Mutating a nanobody against a Vigna cupin domain

The target is the (S)-ureidoglycine aminohydrolase cupin domain-containing protein from Vigna: MSNVIEKLGLKIIRNPPEEMLTELGVRQWTRWSCPPKSFHWIYGFKETCYILEGKVKITIKNESVEIVAGDLVVFPKGMSCTWDILVAVDKHFSYA

The starting binder is a nanobody (VHH): QVQLQESGGGTVQPGGSLKLSCSAAPESFSSLSIVGWFRQAPGQEREFVAGIDWDIGATYYADSVKGRFTISRDNAMNAVYLQMNSVKAEDTAVYYCAASRDPYVVILDRLYDYWGQGTQVTVSS

Backbone model:
């Protein structure tokens, strides 16, 4: 069953059902991959992403949340955060 | 001032391979944030193919090319490559190298500042 979390301005749907991913078209979205690394990111558009592999600590104003494989995450437009990739990430993403 | 130059285009059989190169001068790619490949077939909108964030090392792929194409960089040669494997008829297009100083929006062609002239890739049996 999906578990929906709102934390630090993020919407996180843990392990969404495949029907949801299909309806959204997630598996046809652009693929993004990154090795372990820390970097700052600013979202110019709202981004929805689905984590295929990886583990990331997202830090916002000295508070953190962890996102992992199986998470569908919505980053709001204008969010400024630090990505700390602990396990290499592979994800789908879209700006819608 | 940056000028981008693509090379390596040509004719290739379905299932074959081709490697495209992009060079930058007089500035190095290290002064840019994102380098991407776009393509445009006749009568079609220009579409994103692949991209690489120069500093972070993150890679981006359109779904249609994931697993078949590989983007890479060579800091010493100041070059970006697109290795095209298992090519299909629908890969026939003019391929453009593009670069931007803004790392945050990599798949939208309107946000790229610098463009090459394009190189033709034709997949023909």
């Amino acid at each position: 069953m999906s578990n929906v979390i709102e934390k630090l301005g993020l919407k996180i749907i843990r392990n969404p059902p495949e029907e949801m991913l299909t309806e959204l078209g997630v598996r046809q979205w652009t693929r993004w991959s990154c090795p372990p690394k820390s970097f700052h990111w600013i979202y110019g558009f709202k981004e929805t992403c689905y984590i295929l592999e990886g583990k990331v600590k997202i830090t916002i104003k000295n508070e953190s949340v962890e996102i992992v494989a199986g998470d569908l995450v919505v980053f709001p437009k204008g969010m400024s955060c630090t990505w700390d990739i602990l396990v290499a990430v592979d994800k789908h993403f879209s700006y819608a | 001032q940056v000028q981008l130059q693509e090379s390596g285009g040509g004719t290739v059989q379905p299932g074959g391979s081709l490697k495209l190169s992009c060079s930058a001068a007089p500035e190095s790619f290290s002064s840019l944030s994102i380098v991407g490949w776009f393509r445009q077939a006749p009568g079609q909108e220009r579409e994103f193919v692949a991209g690489i964030d120069w500093d972070i090392g993150a890679t981006y792929y359109a779904d249609s090319v994931k697993g078949r194409f590989t983007i890479s960089r060579d800091n010493a040669m100041n070059a970006v490559y697109l290795q095209m494997n298992s090519v299909k008829a629908e890969d026939t297009a003019v391929y453009y190298c593009a670069a931007s100083r803004d790392p945050y929006v990599v798949i939208l062609d309107r946000l790229y500042d610098y463009w090459g002239q394009g190189t033709q890739v034709t997949v023909s049996s």

The site consists mostly of target strands and is rich in aromatic residues. The binder's CDR2 and adjoining framework run along one strand, forming backbone hydrogen bonds with target R31 and S33, while CDR2 side chains meet target W32, F39, W41 and F93. CDR3 covers target W41, I42, F45, F93 and Y95. Residues are numbered sequentially along each chain, without an antibody numbering scheme.

All structures and binding effects here are computed, not measured, and may be mistaken. Each trial mutates the parent sequence, meaning the best design so far, and is compared with it.

Trial 1 combines G57L in CDR2 with V106A and R110L in CDR3, and the modelled interaction gets much weaker. All three original residues lie at the fringe: G57 near target S33 and P35, V106 near target Y95, and R110 near target F45. The variant cannot be placed reliably on the target, and these light contacts do not explain why.

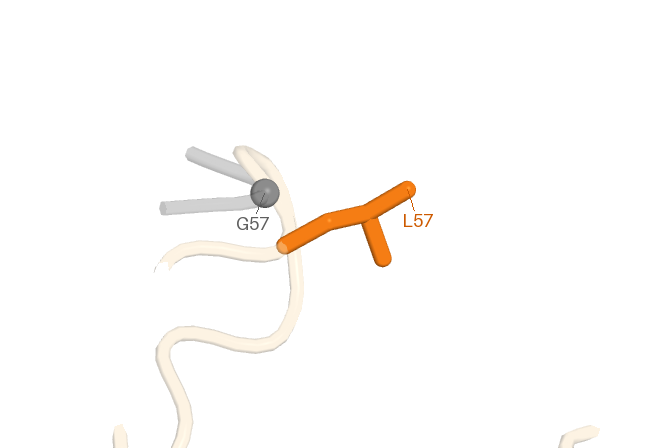
G57L is shown with the old side chain in gray and the new one in orange; target residues, blue in the close-ups, are too distant to appear here. Dashes in these pictures mark polar contacts in a single prediction; only those that persist from model to model count as bonds in the text.

Trial 2 makes the single CDR2 mutation T59L, which is predicted to be strongly damaging. T59 shares a backbone hydrogen bond with target S33, and the variant has no dependable bound position. Leucine offers the same backbone groups, so any effect is probably indirect, perhaps through the loss of threonine's preference for extended strands.

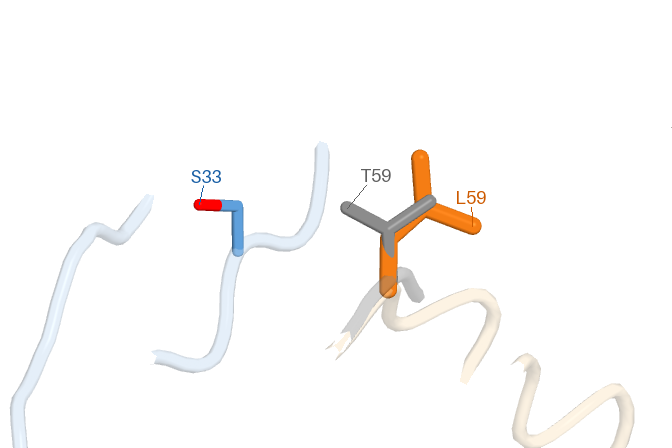
T59L is overlaid on the parent's pose beside target S33.

In trial 3, D55S and T59F in CDR2 join V106I in CDR3, greatly weakening the modelled interaction. In the parent, T59 bonds to the backbone of target S33, while D55 and V106 only graze target K37 and Y95, respectively. No clear binding arrangement emerges for the variant, and the effects of lost charge and added bulk cannot be separated.

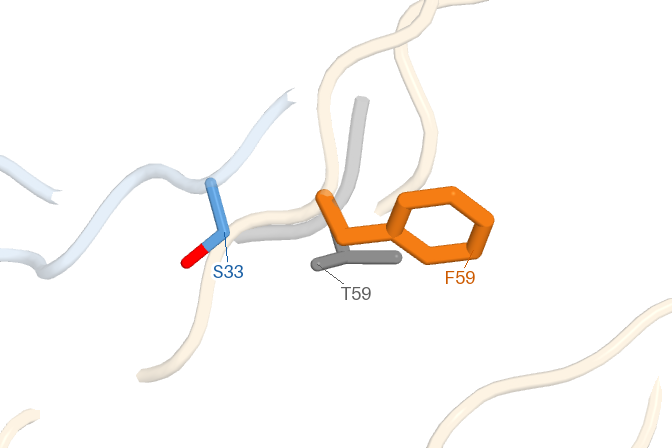
T59F is superimposed on the parent's pose, with target S33 drawn.

Trial 4 introduces S33D and V35M in the binder's CDR1 and W54L in CDR2. The modelled interaction gets weaker. None of these positions makes a steady target contact before or after, yet binder I56 loses its contact with target W41. This suggests that residues outside the interface help position those within it.

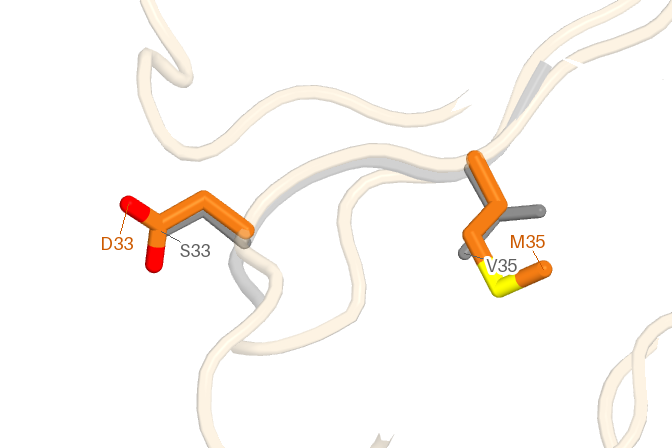
Binder mutations S33D and V35M are shown, with no target residue close enough to draw.

Trial 5 brings together T59N and Y60W in CDR2 and V105L in CDR3, a set predicted to be very damaging. Next to the backbone bond at T59, binder Y60 rests against target T30, W32 and F93 and hydrogen-bonds to that tryptophan. V105 meets target F45 and Y95. Larger side chains may crowd these spots, but the variant's placement is too uncertain to tell.

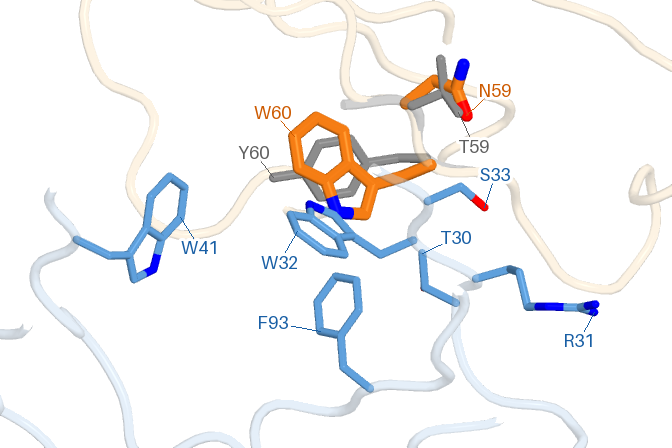
Y60W and T59N are laid onto the parent's pose among target T30, R31, W32, S33, W41 and F93.

With D53G in CDR2, trial 6 yields a far weaker modelled interaction. D53 only brushes target W41, so direct contact hardly explains why the variant finds no settled position. Glycine frees the backbone and removes a side chain that might brace the loop, either of which could disturb CDR2.

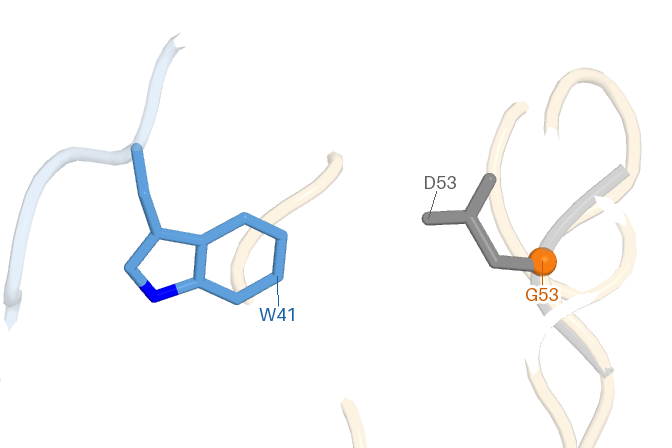
D53G is overlaid on the parent's pose near target W41.

Trial 7 tests Y104V in CDR3, and the mutation is predicted to be severely damaging. The tyrosine lies against target W41 and I42, whereas the valine variant gives no trustworthy complex. A short side chain that branches close to the backbone probably cannot reach across the same surface.

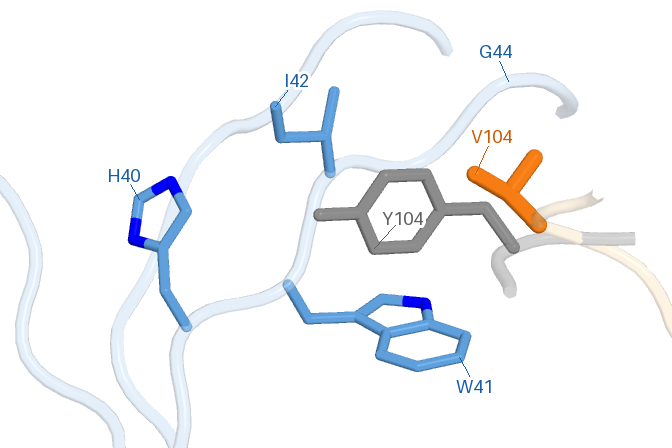
Y104V is placed on the parent's pose with target H40, W41, I42 and G44.

Trial 8, G57Y in CDR2, makes the modelled interaction much weaker. G57 skims target S33 and P35, and with tyrosine the binding geometry becomes uncertain. Glycine permits backbone angles that other residues disfavor, so the loop may need it to turn, a reading that also fits G57L in trial 1.

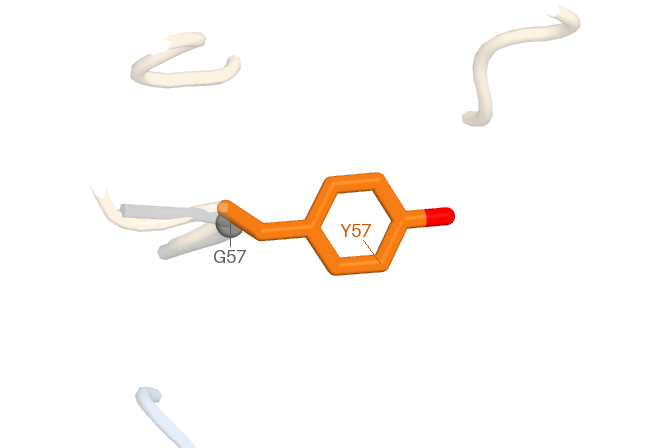
G57Y is laid onto the parent's pose, with no target residue near enough to draw.

Trial 9 combines T59L in CDR2 with I107L and L108I in CDR3, and the modelled interaction gets stronger. Each position keeps its partners: L59 bonds to the backbone of target S33, L107 meets target T30, F93 and Y95, and I108 meets target F45 and Y95. Nearby, binder V106 gains a backbone hydrogen bond to target Y95.

Leucine and isoleucine differ only in where they branch, so the exchange may let CDR3 settle more snugly against the aromatic rings. No single mutation can be credited, but the contrast with trial 2 shows that the effect of T59L depends on its context. All three are carried forward in the new parent sequence.

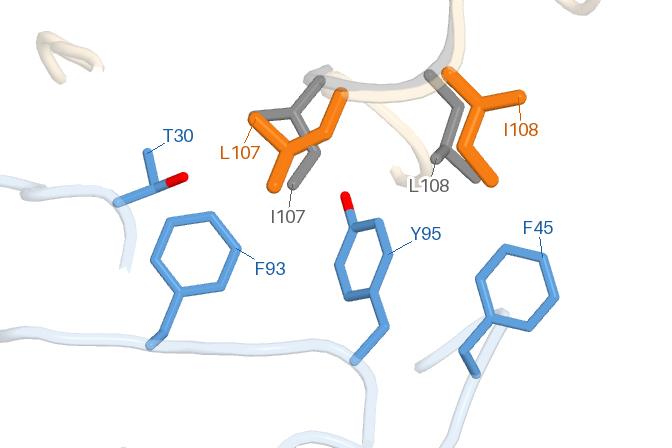
I107L and L108I are shown with target T30, F45, F93 and Y95.

In trial 10, A58L in CDR2 is predicted to be highly damaging. The alanine's methyl group sits against target W32 and C34, and the leucine variant cannot be positioned with any certainty. There is probably little spare room this close to the paired backbones.

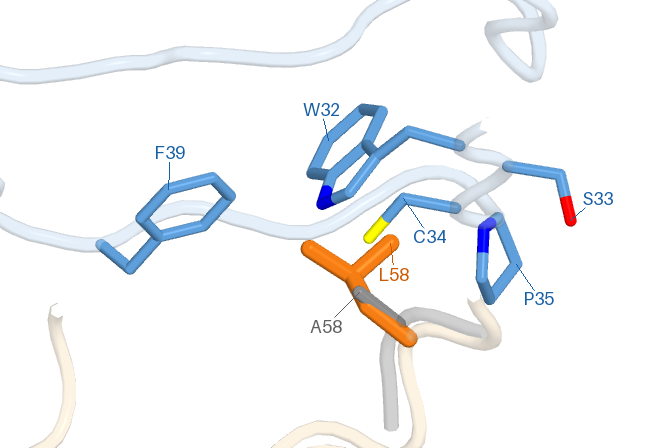
A58L is overlaid on the parent's pose among target W32, S33, C34, P35 and F39.

Trial 11 places I56E in CDR2, and the modelled interaction weakens sharply. I56 nestles against target K37, F39 and W41, but no reliable complex forms in the model with glutamate. Although an acid could in principle pair with the lysine, putting a charge against two aromatic rings likely costs more than it returns.

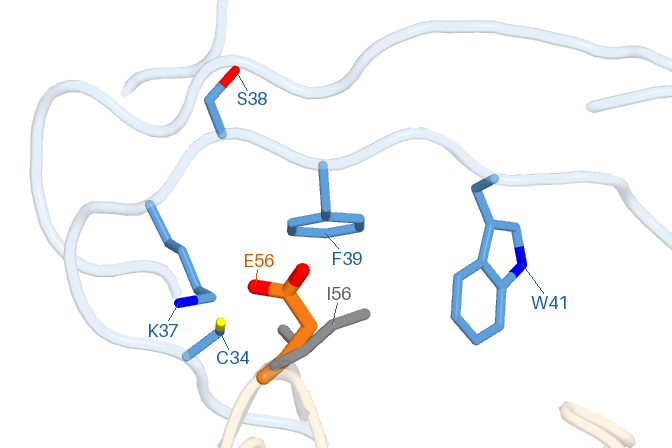
I56E is set on the parent's pose beside target C34, K37, S38, F39 and W41.

Y60F, the CDR2 mutation of trial 12, is predicted to be strongly damaging. The ring still touches target W32 and F93, but the hydrogen bond to that tryptophan disappears. Elsewhere, binder D55 gains a backbone hydrogen bond to target K37, while I56 loses contact with that lysine and V105 with target Y95. Since only a hydroxyl is removed, it may help align the wider interface.

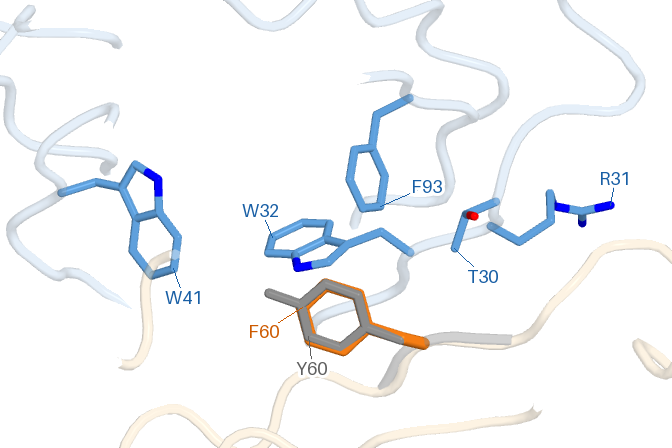
Y60F appears with target T30, R31, W32, W41 and F93.

Trial 13 changes three consecutive CDR2 residues with G57E, A58V and L59K, leaving the modelled interaction far weaker. In the parent, this stretch passes target P35, touches target W32 and C34, and bonds to target S33. The variant lacks a well-defined bound position. Lost glycine flexibility, crowding at position 58 and the new charges are all plausible contributors.

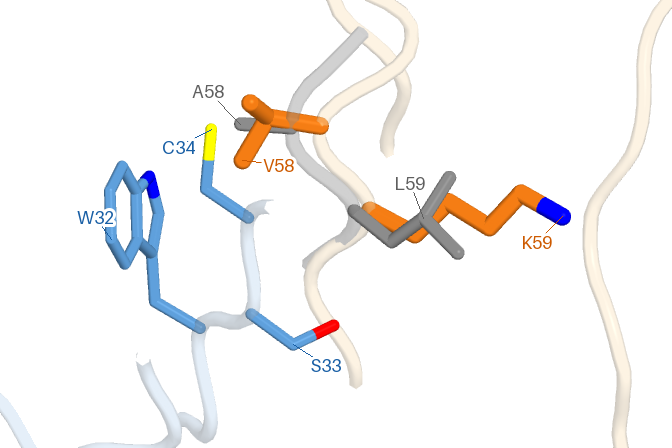
A58V and L59K are superimposed on the parent's pose with target W32, S33 and C34.

Trial 14 pairs L59F in CDR2 with Y104R and L107I in CDR3, and the combination is predicted to be very damaging. F59 keeps the backbone bond to target S33. However, R104 only grazes target W41, where tyrosine lay against both target W41 and I42. I107 retains target F93 and Y95 but loses target T30, and the backbone bond from binder V106 to target Y95 goes too. CDR3 seems less well seated, though this trial cannot say which mutation is responsible.

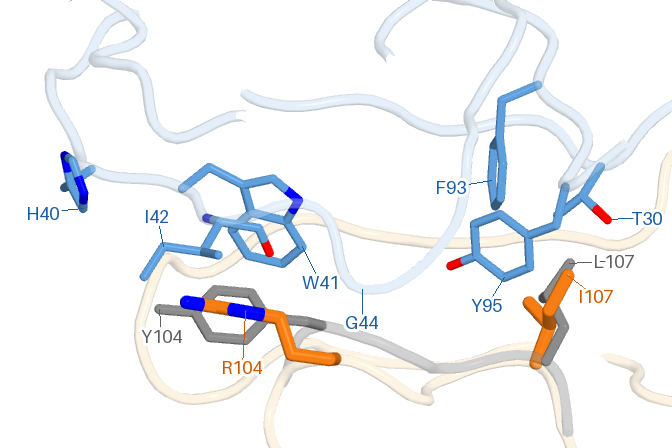
L107I and Y104R are drawn with target T30, H40, W41, I42, G44, F93 and Y95.

In trial 15, I56L and L59T in CDR2 accompany L107Y in CDR3. The modelled interaction gets much weaker, with no dependable placement of the binder. Tyrosine may be too large for the space L107 fills among target T30, F93 and Y95. Altered branching at position 56, against target K37, F39 and W41, or the return to threonine beside target S33 could also contribute.

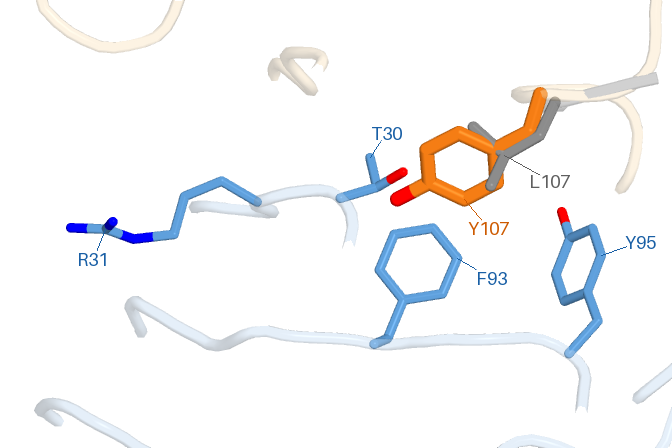
L107Y is overlaid on the parent's pose near target T30, R31, F93 and Y95.

Trial 16 applies G57L and L59S in CDR2 and V105F in CDR3, which together are predicted to be severely damaging. The parent has G57 near target P35, L59 bonded to target S33, and V105 against target F45 and Y95. The variant's contacts cannot be read reliably. Phenylalanine might crowd the target's rings, but losing the glycine could be enough by itself.

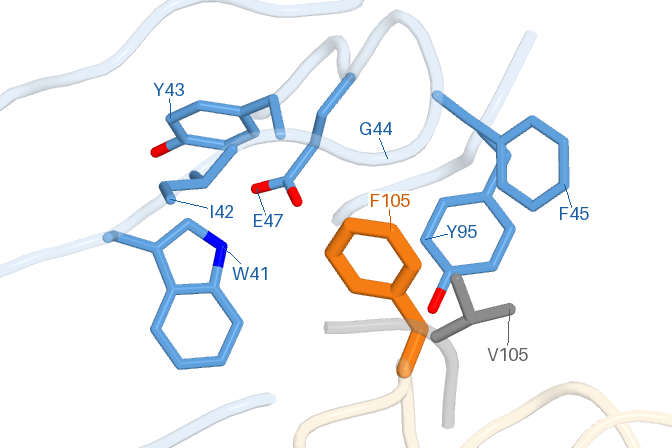
V105F is laid onto the parent's pose among target residues including W41, I42, F45 and Y95.

Trial 17 makes D55T in CDR2, and the modelled interaction becomes far weaker. D55 has only a glancing contact with target K37, yet the threonine variant finds no convincing bound position. Aspartate may attract the lysine or stabilize the turn of the loop; the contacts leave this open.

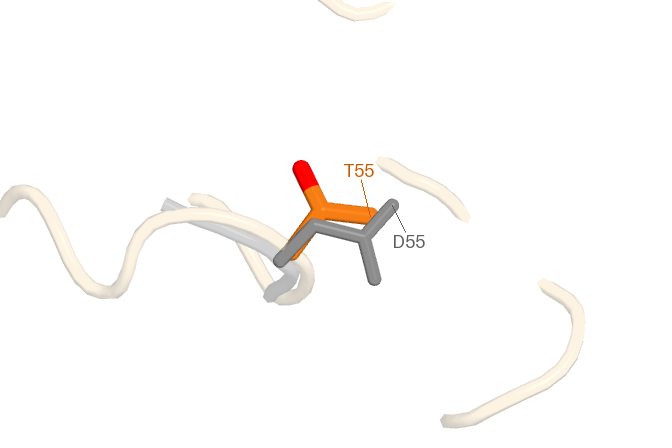
D55T is shown, with no target residue close enough to include.

Trial 18 joins D53M and L59M in CDR2 to Y104H in CDR3, a set predicted to be highly damaging. In the parent, D53 lies at the edge of target W41, L59 bonds to target S33, and Y104 covers target W41 and I42. How the variant would sit is unclear. Histidine offers a smaller, more polar ring, but trial 6 suggests that losing D53 could matter as well.

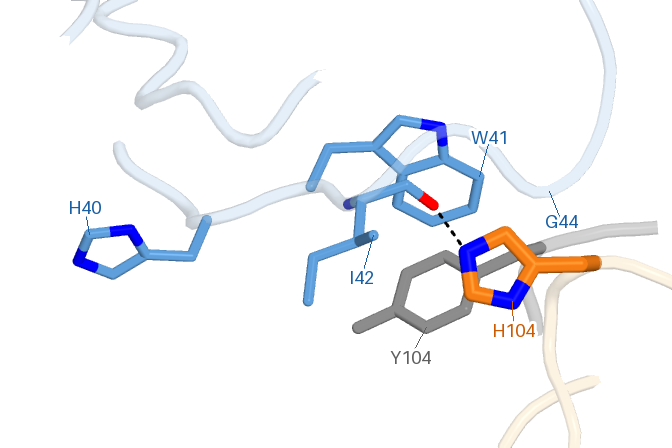
Y104H appears beside target H40, W41, I42 and G44.

Trial 19 tests Y104R alone in CDR3, and the mutation is predicted to be advantageous. Arginine keeps contact with target W41, trades target I42 for G44, and makes a backbone hydrogen bond to target Y95. Binder P103 now touches target W41 too. In exchange, V105 leaves target F45 and Y95, and V106 loses its backbone bond to the latter.

Arginine's long, flexible chain may supply the reach that valine lacks while letting the loop resettle. Because trial 14 also contains Y104R, the loss there points to L59F, L107I or both in that setting. Y104R is carried forward.

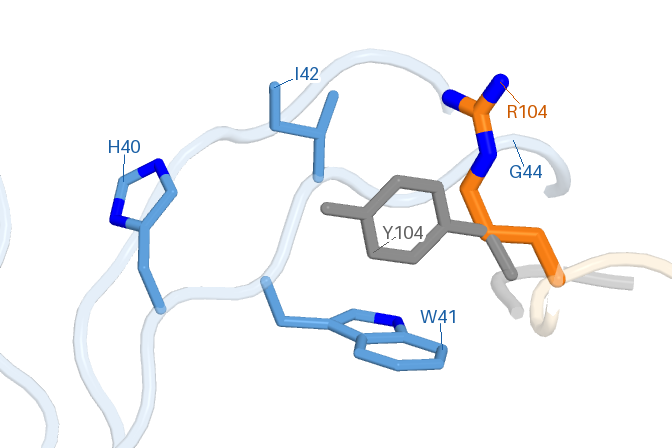
Y104R is shown with target H40, W41, I42 and G44.

The best design overall carries T59L, Y104R, I107L and L108I. Its interface is predicted with confidence, and its modelled interaction is much stronger than that of the starting nanobody.

Its sequence is: QVQLQESGGGTVQPGGSLKLSCSAAPESFSSLSIVGWFRQAPGQEREFVAGIDWDIGALYYADSVKGRFTISRDNAMNAVYLQMNSVKAEDTAVYYCAASRDPRVVLIDRLYDYWGQGTQVTVSS

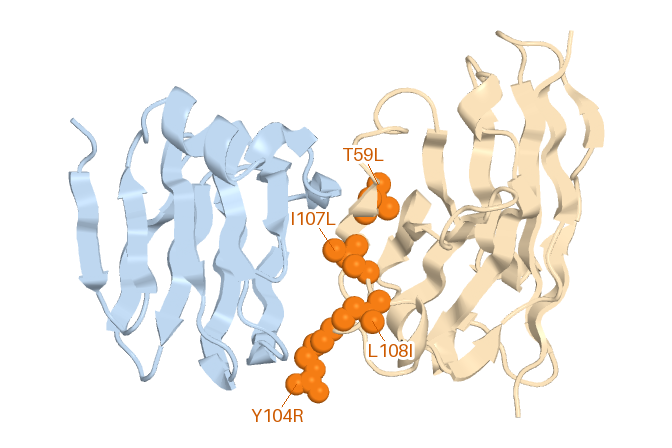
The whole final complex shows the target in pale blue and the binder in pale orange, with side chains that differ from the start as orange spheres.

Against this target, the predictions favor a binder that pairs with an exposed strand and fits closely over the neighboring aromatic residues. Binder L59 and Y61 supply the backbone bonds to target S33 and R31, although leucine at 59 is favored only alongside the CDR3 changes. Around them, the preference is for hydrophobic I56 against target F39 and W41, glycine at 57, and a small A58 against target W32 and C34. Position 60 calls for tyrosine, with both its ring and its hydrogen bond to target W32. Framework F48, D63 and K66 add contacts with target T30, Q28 and R31, respectively, the last despite their like charges.

In CDR3, the predictions favor P103 and a long side chain at 104 against target W41, with arginine the best of those tried. They also favor branched aliphatic residues over target F45, F93 and Y95, specifically leucine at 107 together with isoleucine at 108.

The changes they disfavor are a negative charge at binder position 56, added bulk at 57 or 58, removal of the Y60 hydroxyl, and a short side chain at 104. Binder D53 and D55 also appear best retained, since even a residue with little target contact can be costly to replace in the modelled complex.